# A nanobody against a Vibrionaceae lipoprotein

An aspartate ringed by basic binder side chains marks the site where the starting nanobody is modelled on its target, a lipoprotein from Vibrionaceae. It projects from an acidic helix, near a short strand and a proline-glycine loop.

Target sequence: MLKRFALILSLTSSLTFACGLHQDTGFSLVTEPGSLEVFGNVITARQDDEFNNLNKPDHFRLFAIKAALAKPHPSKIEFNLFEAIKGHYSQVKLEKGVDVSGRDTLPTEEDLLLITELDVFDALATGTISWDHATLNGLVIINGPQDKREQLEDWLSDIFEG

Starting nanobody: DVQLVESGGGLVQPGGSLRLSCAYSGSNYRIKTMDWYRQAPGKERELVAGIGVTRTFYADSTNYADSVKGRFTISRDSAKNTVYLQMNSLKPEDTAVYYCNAKARRRGSDYNYWGQGTQVTVSS

Folding the sequences together gives this model.
Amino acid sequence: MLKRFALILSLTSSLTFACGLHQDTGFSLVTEPGSLEVFGNVITARQDDEFNNLNKPDHFRLFAIKAALAKPHPSKIEFNLFEAIKGHYSQVKLEKGVDVSGRDTLPTEEDLLLITELDVFDALATGTISWDHATLNGLVIINGPQDKREQLEDWLSDIFEG
Amino acid sequence: DVQLVESGGGLVQPGGSLRLSCAYSGSNYRIKTMDWYRQAPGKERELVAGIGVTRTFYADSTNYADSVKGRFTISRDSAKNTVYLQMNSLKPEDTAVYYCNAKARRRGSDYNYWGQGTQVTVSS
């Protein structure tokens, strides 16, 4: 009886255990340089309801983000996005309008990487917060070669003045 | 508008040290770089040290004139909007008025701002 209980728990836990083992291994924190500060700062800002978008689904956030990035600007540059809490990488491409798609390969030090979360980015896009607010409060960090970081920041600071 | 206020200049003996400060005041501008320049009597203003200002994990990018490398160190305190120039092993040739410069961006345009300068005199 005890062995059959262990087998039944093992079988049901094989589906939930595989999901749980995957969730446990999937709970390995994926990090980039500086992303842990962004992680903690975004959590604090969410608790204070700073973004006014708590219940907004991500596809609406992405729509607002893409609309803001689509405006003409002389400093536009393709970049990667790392969602510091979700541990997800995306690519932002500009060849046919603004495209945001998942990235399967890890970025290198030569890659331009914006580190934040989609609710922060949506709050920037809607004018709920400014780029200055986001940078001063550690809600965004840019990694990559210095010239590319400066170009991206020129673009984003211009369009997200609040 | 942006105002820059230098302090920390003075008279010092050769081999001595001084620390210059440049405090930024103003709002609605993004500071891109902060630099120290100096101008000796009868000479053109020259770059001494510069620091790039970008929110990143990596250390701020710094650059130095060859004549001050290893003796001067530029740093910043982002919480205080202040840039420092630590000047060690001072020489009579370092005697000059030292100026703080900020390149700042607003509404798609870059602007340069200058402080009024602080005198550094290295003399026996």

Numbering runs sequentially along each chain and follows no antibody scheme. All structures and binding outcomes here are computational estimates, and none has been measured.

The aspartate is target D154, and its starting partners are binder R30 and K32 in CDR1 and R105 in CDR3. CDR2 lies along the target strand, I141 to N143, and reaches the loop at P33 and G34. Each step mutates the reference, meaning the best design so far, and is compared with it.

## The acidic helix and its surroundings

Step 1 is K32A, which removes the CDR1 lysine that forms a salt bridge with target D154. Predicted affinity decreases, and the starting design remains the reference. The variant cannot be placed reliably on the target, so its contacts are unknown, but the missing charge pair is the likely cost.

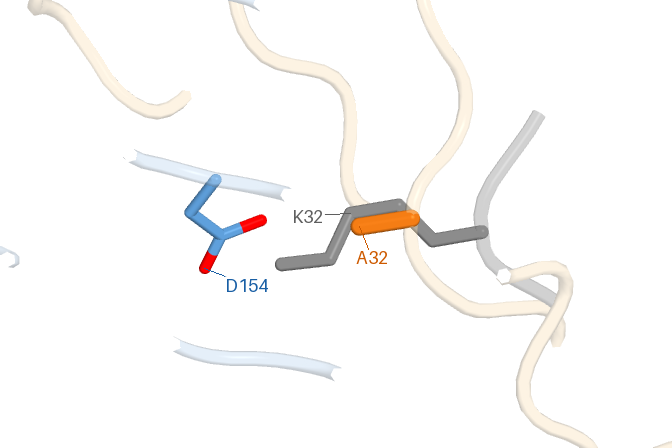
K32A beside target D154, with the old side chain in gray, the new one in orange and the target in blue. Only one of the repeated predictions is pictured each time, with dashes for its possible hydrogen bonds; only those that persist from model to model count as bonds in the text.

Step 2 combines F57D+G108L. In CDR2, F57 rests on target P33 and G34, while in CDR3 the G108 backbone hydrogen-bonds to target D158. The pair decreases predicted affinity and is dropped. No dependable binding geometry emerges. Aspartate may be a poor substitute for a ring against proline, though the leucine could also be responsible.

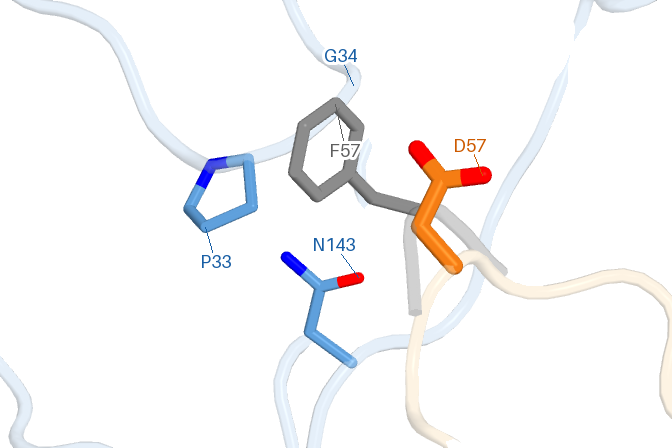
F57D with target P33, G34 and N143.

In step 3, R30K+R105Y replaces two arginines. R30 forms salt bridges with target E153 and D154 and a hydrogen bond with S157, and R105 pairs with target D154 and D158. Predicted affinity decreases, so both stay. The modelled complex is uncertain. Tyrosine has no positive charge and lysine spans neighbouring acids less readily than arginine, so either could weaken the pairing.

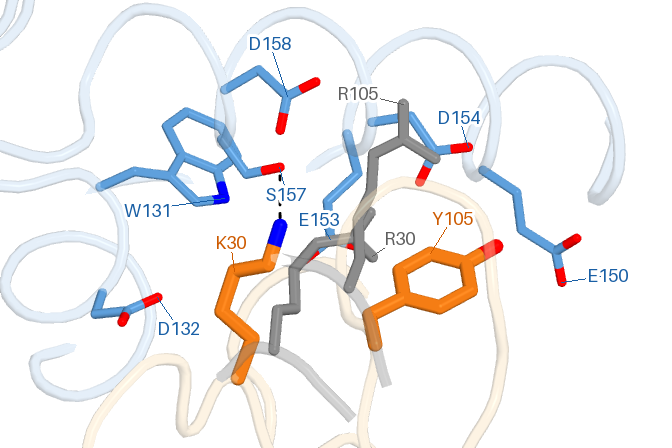
R30K+R105Y among target residues including E153, D154, S157 and D158.

Step 4, K32R+T54R, changes the lysine paired with target D154 and a CDR2 threonine that only grazes target R149, E150 and E153. The result is a decrease in predicted affinity, and the reference holds. With no trustworthy placement, the cause is open: the larger side chains may crowd the helix, or binder R54 may be repelled by target R149.

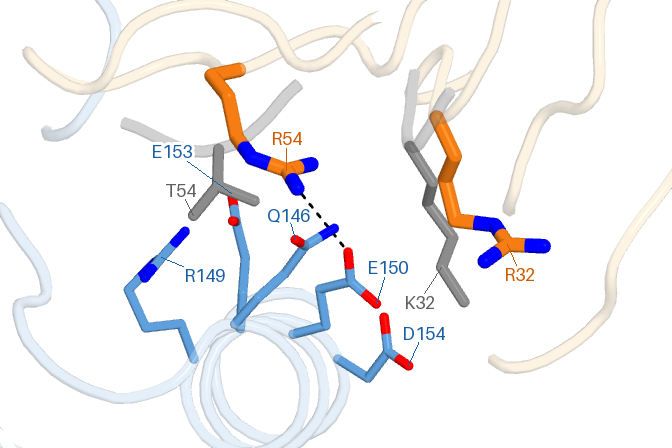
K32R+T54R with target Q146, R149, E150, E153 and D154.

Step 5 makes R30S+R55E. R30 engages the acidic helix, while R55 in CDR2 lies against target I141 and bonds backbone to backbone with I142. Predicted affinity decreases, and neither mutation is kept. The new contacts cannot be assigned, but removing two positive charges and adding a negative one plausibly suits this acidic site poorly.

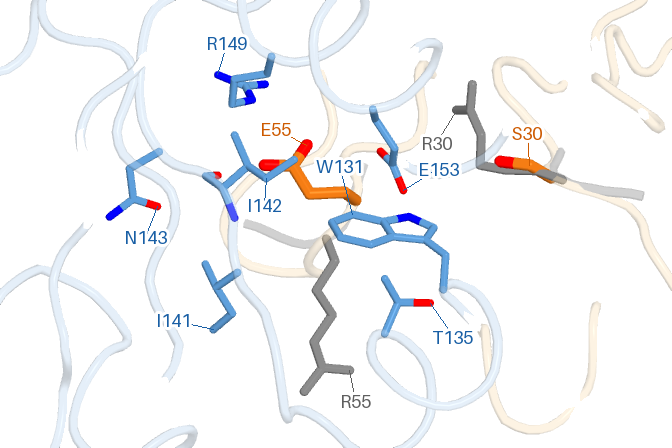
R30S+R55E laid onto the reference pose, with target residues including I141, I142 and E153.

Step 6 is R30M+G108L, at the arginine paired with target E153 and D154 and the glycine bonded to target D158. Again predicted affinity decreases, leaving the reference unchanged, and the binding mode is unresolved. Every R30 replacement fares worse, which suggests a preference for arginine, although each comes with a second mutation.

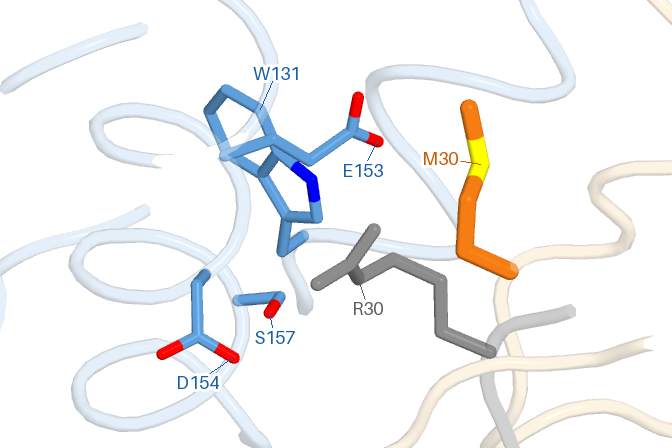
R30M with target W131, E153, D154 and S157.

## Between the helix and the strand

Step 7 makes T54L alone, at the threonine that skims target R149, E150 and E153. Predicted affinity increases, and this variant becomes the reference.

L54 settles against target E153 and the nanobody shifts. Binder T56 now touches target T135 and I141, and its hydrogen bond to I142 becomes a backbone-to-backbone one, while its contacts with N143 and R149 disappear. Leucine probably reaches the nonpolar stem of the glutamate better than threonine does, and the new strand pairing may contribute.

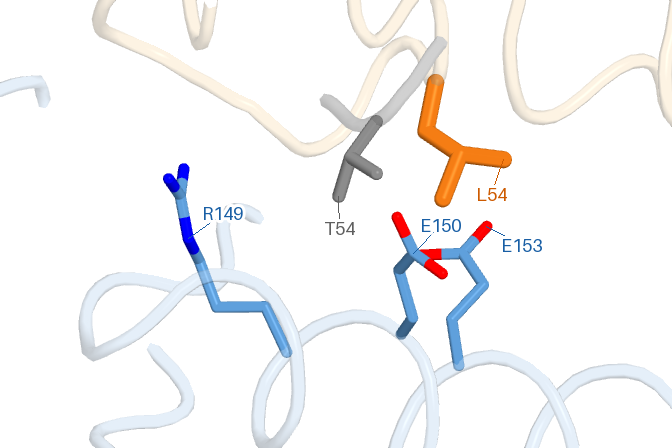
T54L with target R149, E150 and E153.

Step 8 is T56I. Besides its backbone bond to target I142, T56 nestles among T135, I141, I142 and E153 and hydrogen-bonds to E153. Predicted affinity decreases sharply, and the T54L design remains the reference. No credible complex is obtained. Isoleucine replaces the hydroxyl with a larger hydrocarbon group, which may not fit where the backbones come so close.

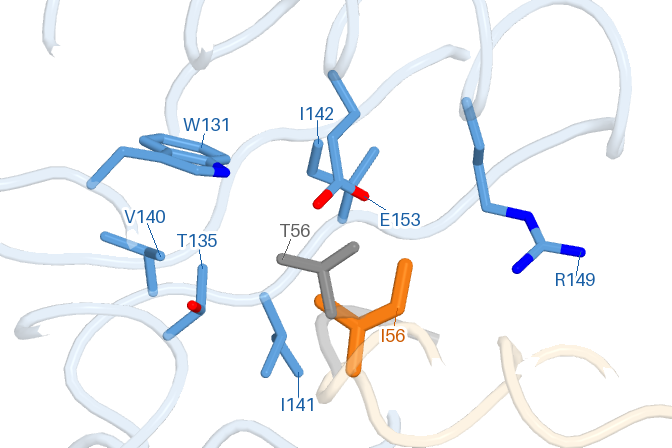
T56I amid target residues including T135, I141, I142 and E153.

## CDR3 and the end of the helix

Step 9 pairs M34I+G108E. Binder M34, in CDR1, has no consistent target contact, and G108 by now only brushes target D158. Predicted affinity increases, so both mutations join the reference.

I34 also stays clear of the target, while E108 lies against D158 despite their like charges. Elsewhere, binder R30 gains a salt bridge to target D132, the binder A59 backbone bonds to target R149, and binder T56 loses its packing against E153. The contacts of the mutated residues do not explain the gain. It may be indirect, and neither mutation can be credited alone.

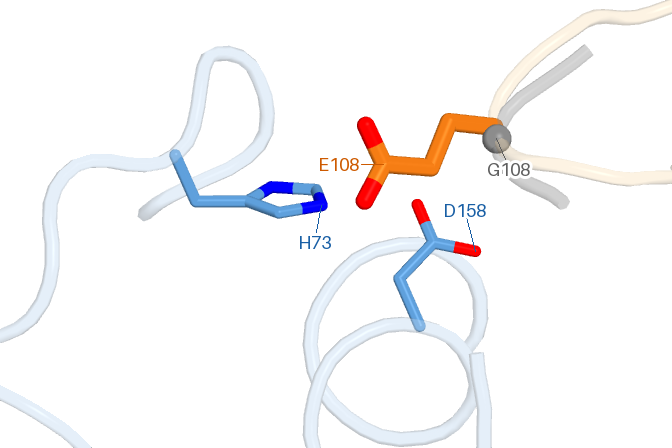
G108E with target H73 and D158.

Step 10, R105H+R107F, replaces the arginine bridging target D154 and D158 and a CDR3 neighbour with no lasting contact. Predicted affinity is essentially unchanged, and the reference is retained.

H105 hydrogen-bonds to the same aspartates and lies against them, while F107 just reaches target D158 and E161. Binder E108 leaves D158 for target H73 and P74, and binder T56 regains its packing against E153. Hydrogen bonds and reduced repulsion may together offset the lost salt bridges.

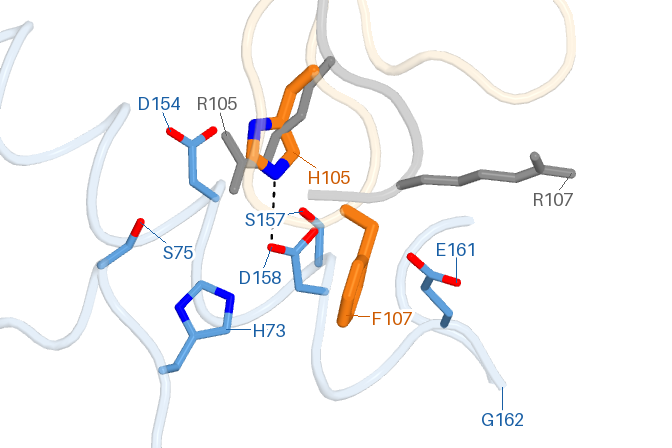
R105H+R107F with target residues including H73, D154, D158 and E161.

## CDR2 across the strand and the proline loop

Step 11 is G52S+T56A, both in CDR2. G52 makes no regular contact. T56 touches target T135, I141 and I142, with hydrogen bonds to the I142 backbone and to E153. Predicted affinity increases, and the pair is carried forward.

A56 keeps the backbone bond and the packing against I142, and S52 lightly touches target Q146. Binder F57 gains contact with target I142, E150 and E153, although binder K103 loses a salt bridge to E150. The threonine hydroxyl thus seems dispensable, which points to bulk as the problem with T56I. Alanine may make room for F57, but its effect is not separated from that of G52S.

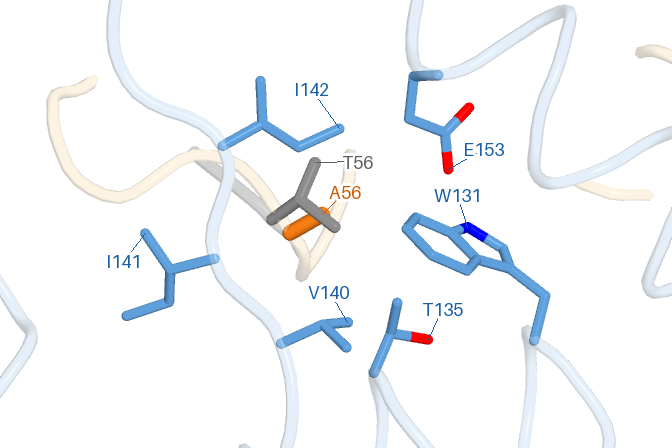
T56A with target residues including T135, I141, I142 and E153.

Step 12 makes Y58N, at the CDR2 tyrosine covering target P33, G34 and I141. Predicted affinity decreases, so tyrosine stays. N58 has only a glancing contact with target R149. Asparagine is probably too short and polar to cover this largely nonpolar patch.

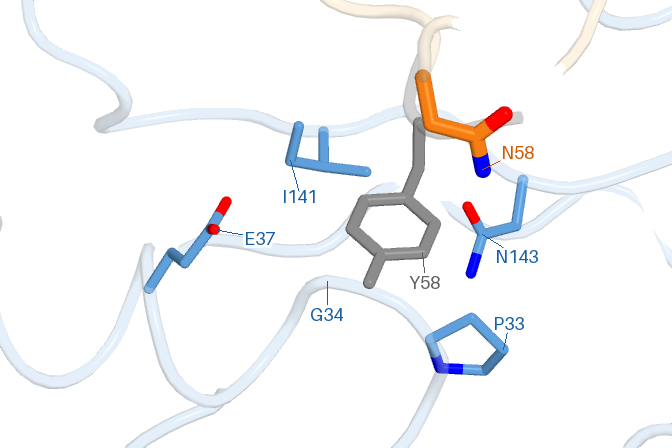
Y58N with target P33, G34, E37, I141 and N143.

Step 13, Y58D+R107D, changes the same tyrosine and the CDR3 arginine that now grazes target E161. A decrease in predicted affinity follows, and the reference stands. D58 scarcely reaches target R149 and D107 has no stable partner, although binder K103 recovers its salt bridge to E150. Uncovering the patch is a likely cost, and extra negative charge may add to it.

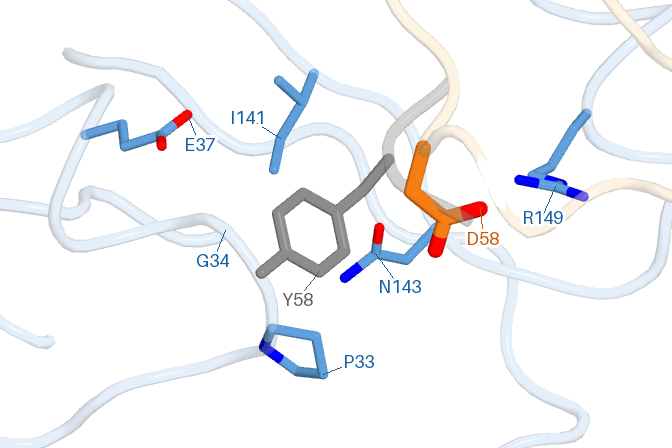
Y58D with target residues including P33, G34, I141 and R149.

Step 14 replaces neighbouring rings with F57Q+Y58L. F57 lies against target I142, R149, E150 and E153, and Y58 against P33, G34 and I141. Predicted affinity decreases, and both rings are retained.

Q57 offers only a hydrogen bond to R149, and L58 holds P33 and G34 but misses I141. Binder K32 gains a salt bridge to target E150, but binder R30 loses its bridge to E153 and L54 loses its packing there. The smaller side chains probably bury less surface than the rings.

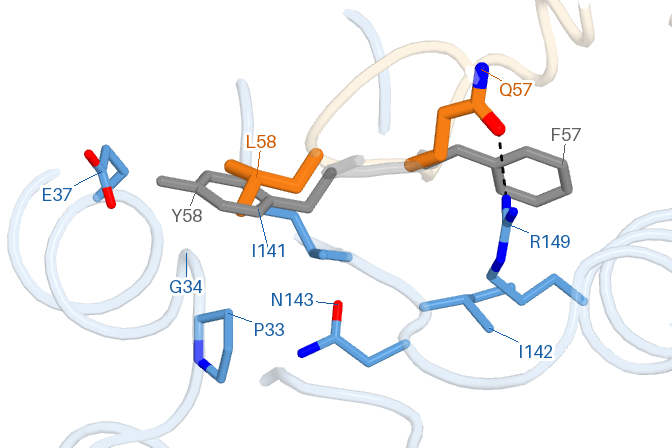
F57Q+Y58L with target residues including P33, G34, I141, I142 and R149.

Step 15 is L54I+F57D, at the leucine resting on target E153 and the phenylalanine spanning strand and helix. Predicted affinity decreases steeply, and the variant is set aside.

I54 touches target R149, E150 and E153, and D57 forms a salt bridge with R149. Binder R55 trades contact with target L136 for bonds to D132 and E153, and binder Y58 comes off P33. The new polar contacts apparently cannot make up for a carboxylate where a ring lay beside glutamates, although isoleucine's branching near the backbone may also disturb the loop.

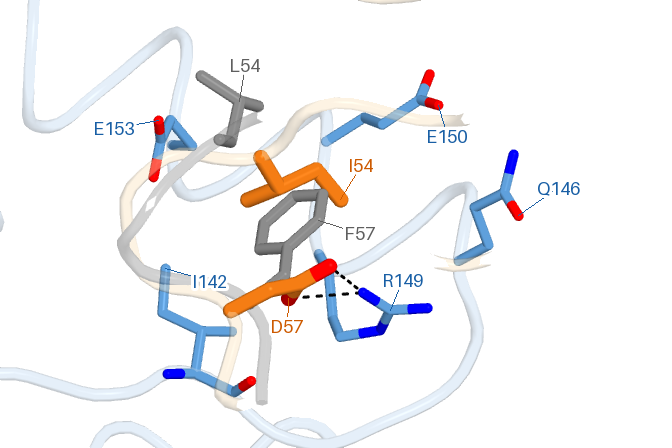
L54I+F57D with target I142, Q146, R149, E150 and E153.

## The whole interface

The best design overall is the reference from step 11, M34I+G52S+T54L+T56A+G108E. Its predicted affinity is far higher than that of the start, and its interface is modelled with confidence.

Final nanobody: DVQLVESGGGLVQPGGSLRLSCAYSGSNYRIKTIDWYRQAPGKERELVAGISVLRAFYADSTNYADSVKGRFTISRDSAKNTVYLQMNSLKPEDTAVYYCNAKARRRESDYNYWGQGTQVTVSS

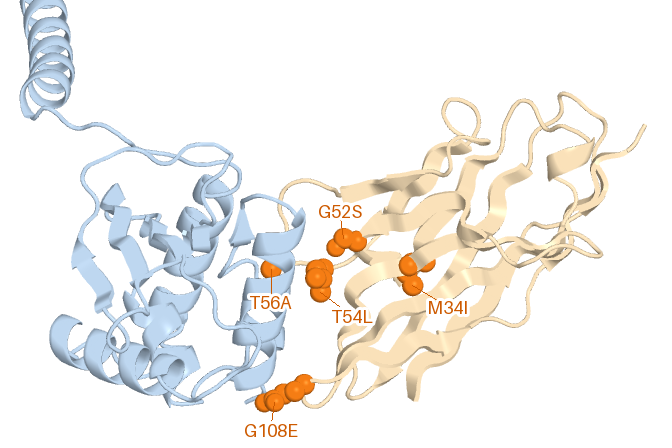
The final complex, with the target in pale blue, the binder in pale orange and side chains that differ from the start as orange spheres.

Along the acidic helix, the predictions favor basic binder side chains: R30 at target E153 and S157, K32 at D154, and R105 at D154 and D158. Histidine is tolerated at 105 alongside R107F.

In CDR2, they favor leucine at 54 against target E153, a small residue at 56 whose backbone pairs with target I142, and aromatic rings at 57 and 58. F57 spans strand and helix, and Y58 covers target P33, G34 and I141. Binder I34, S52 and E108 arrive in paired mutations, so their individual value is unknown.

The predictions disfavor alanine at 32, added bulk at 56, and variants that give up R30 or either ring, including those that put an acid at 57 or 58.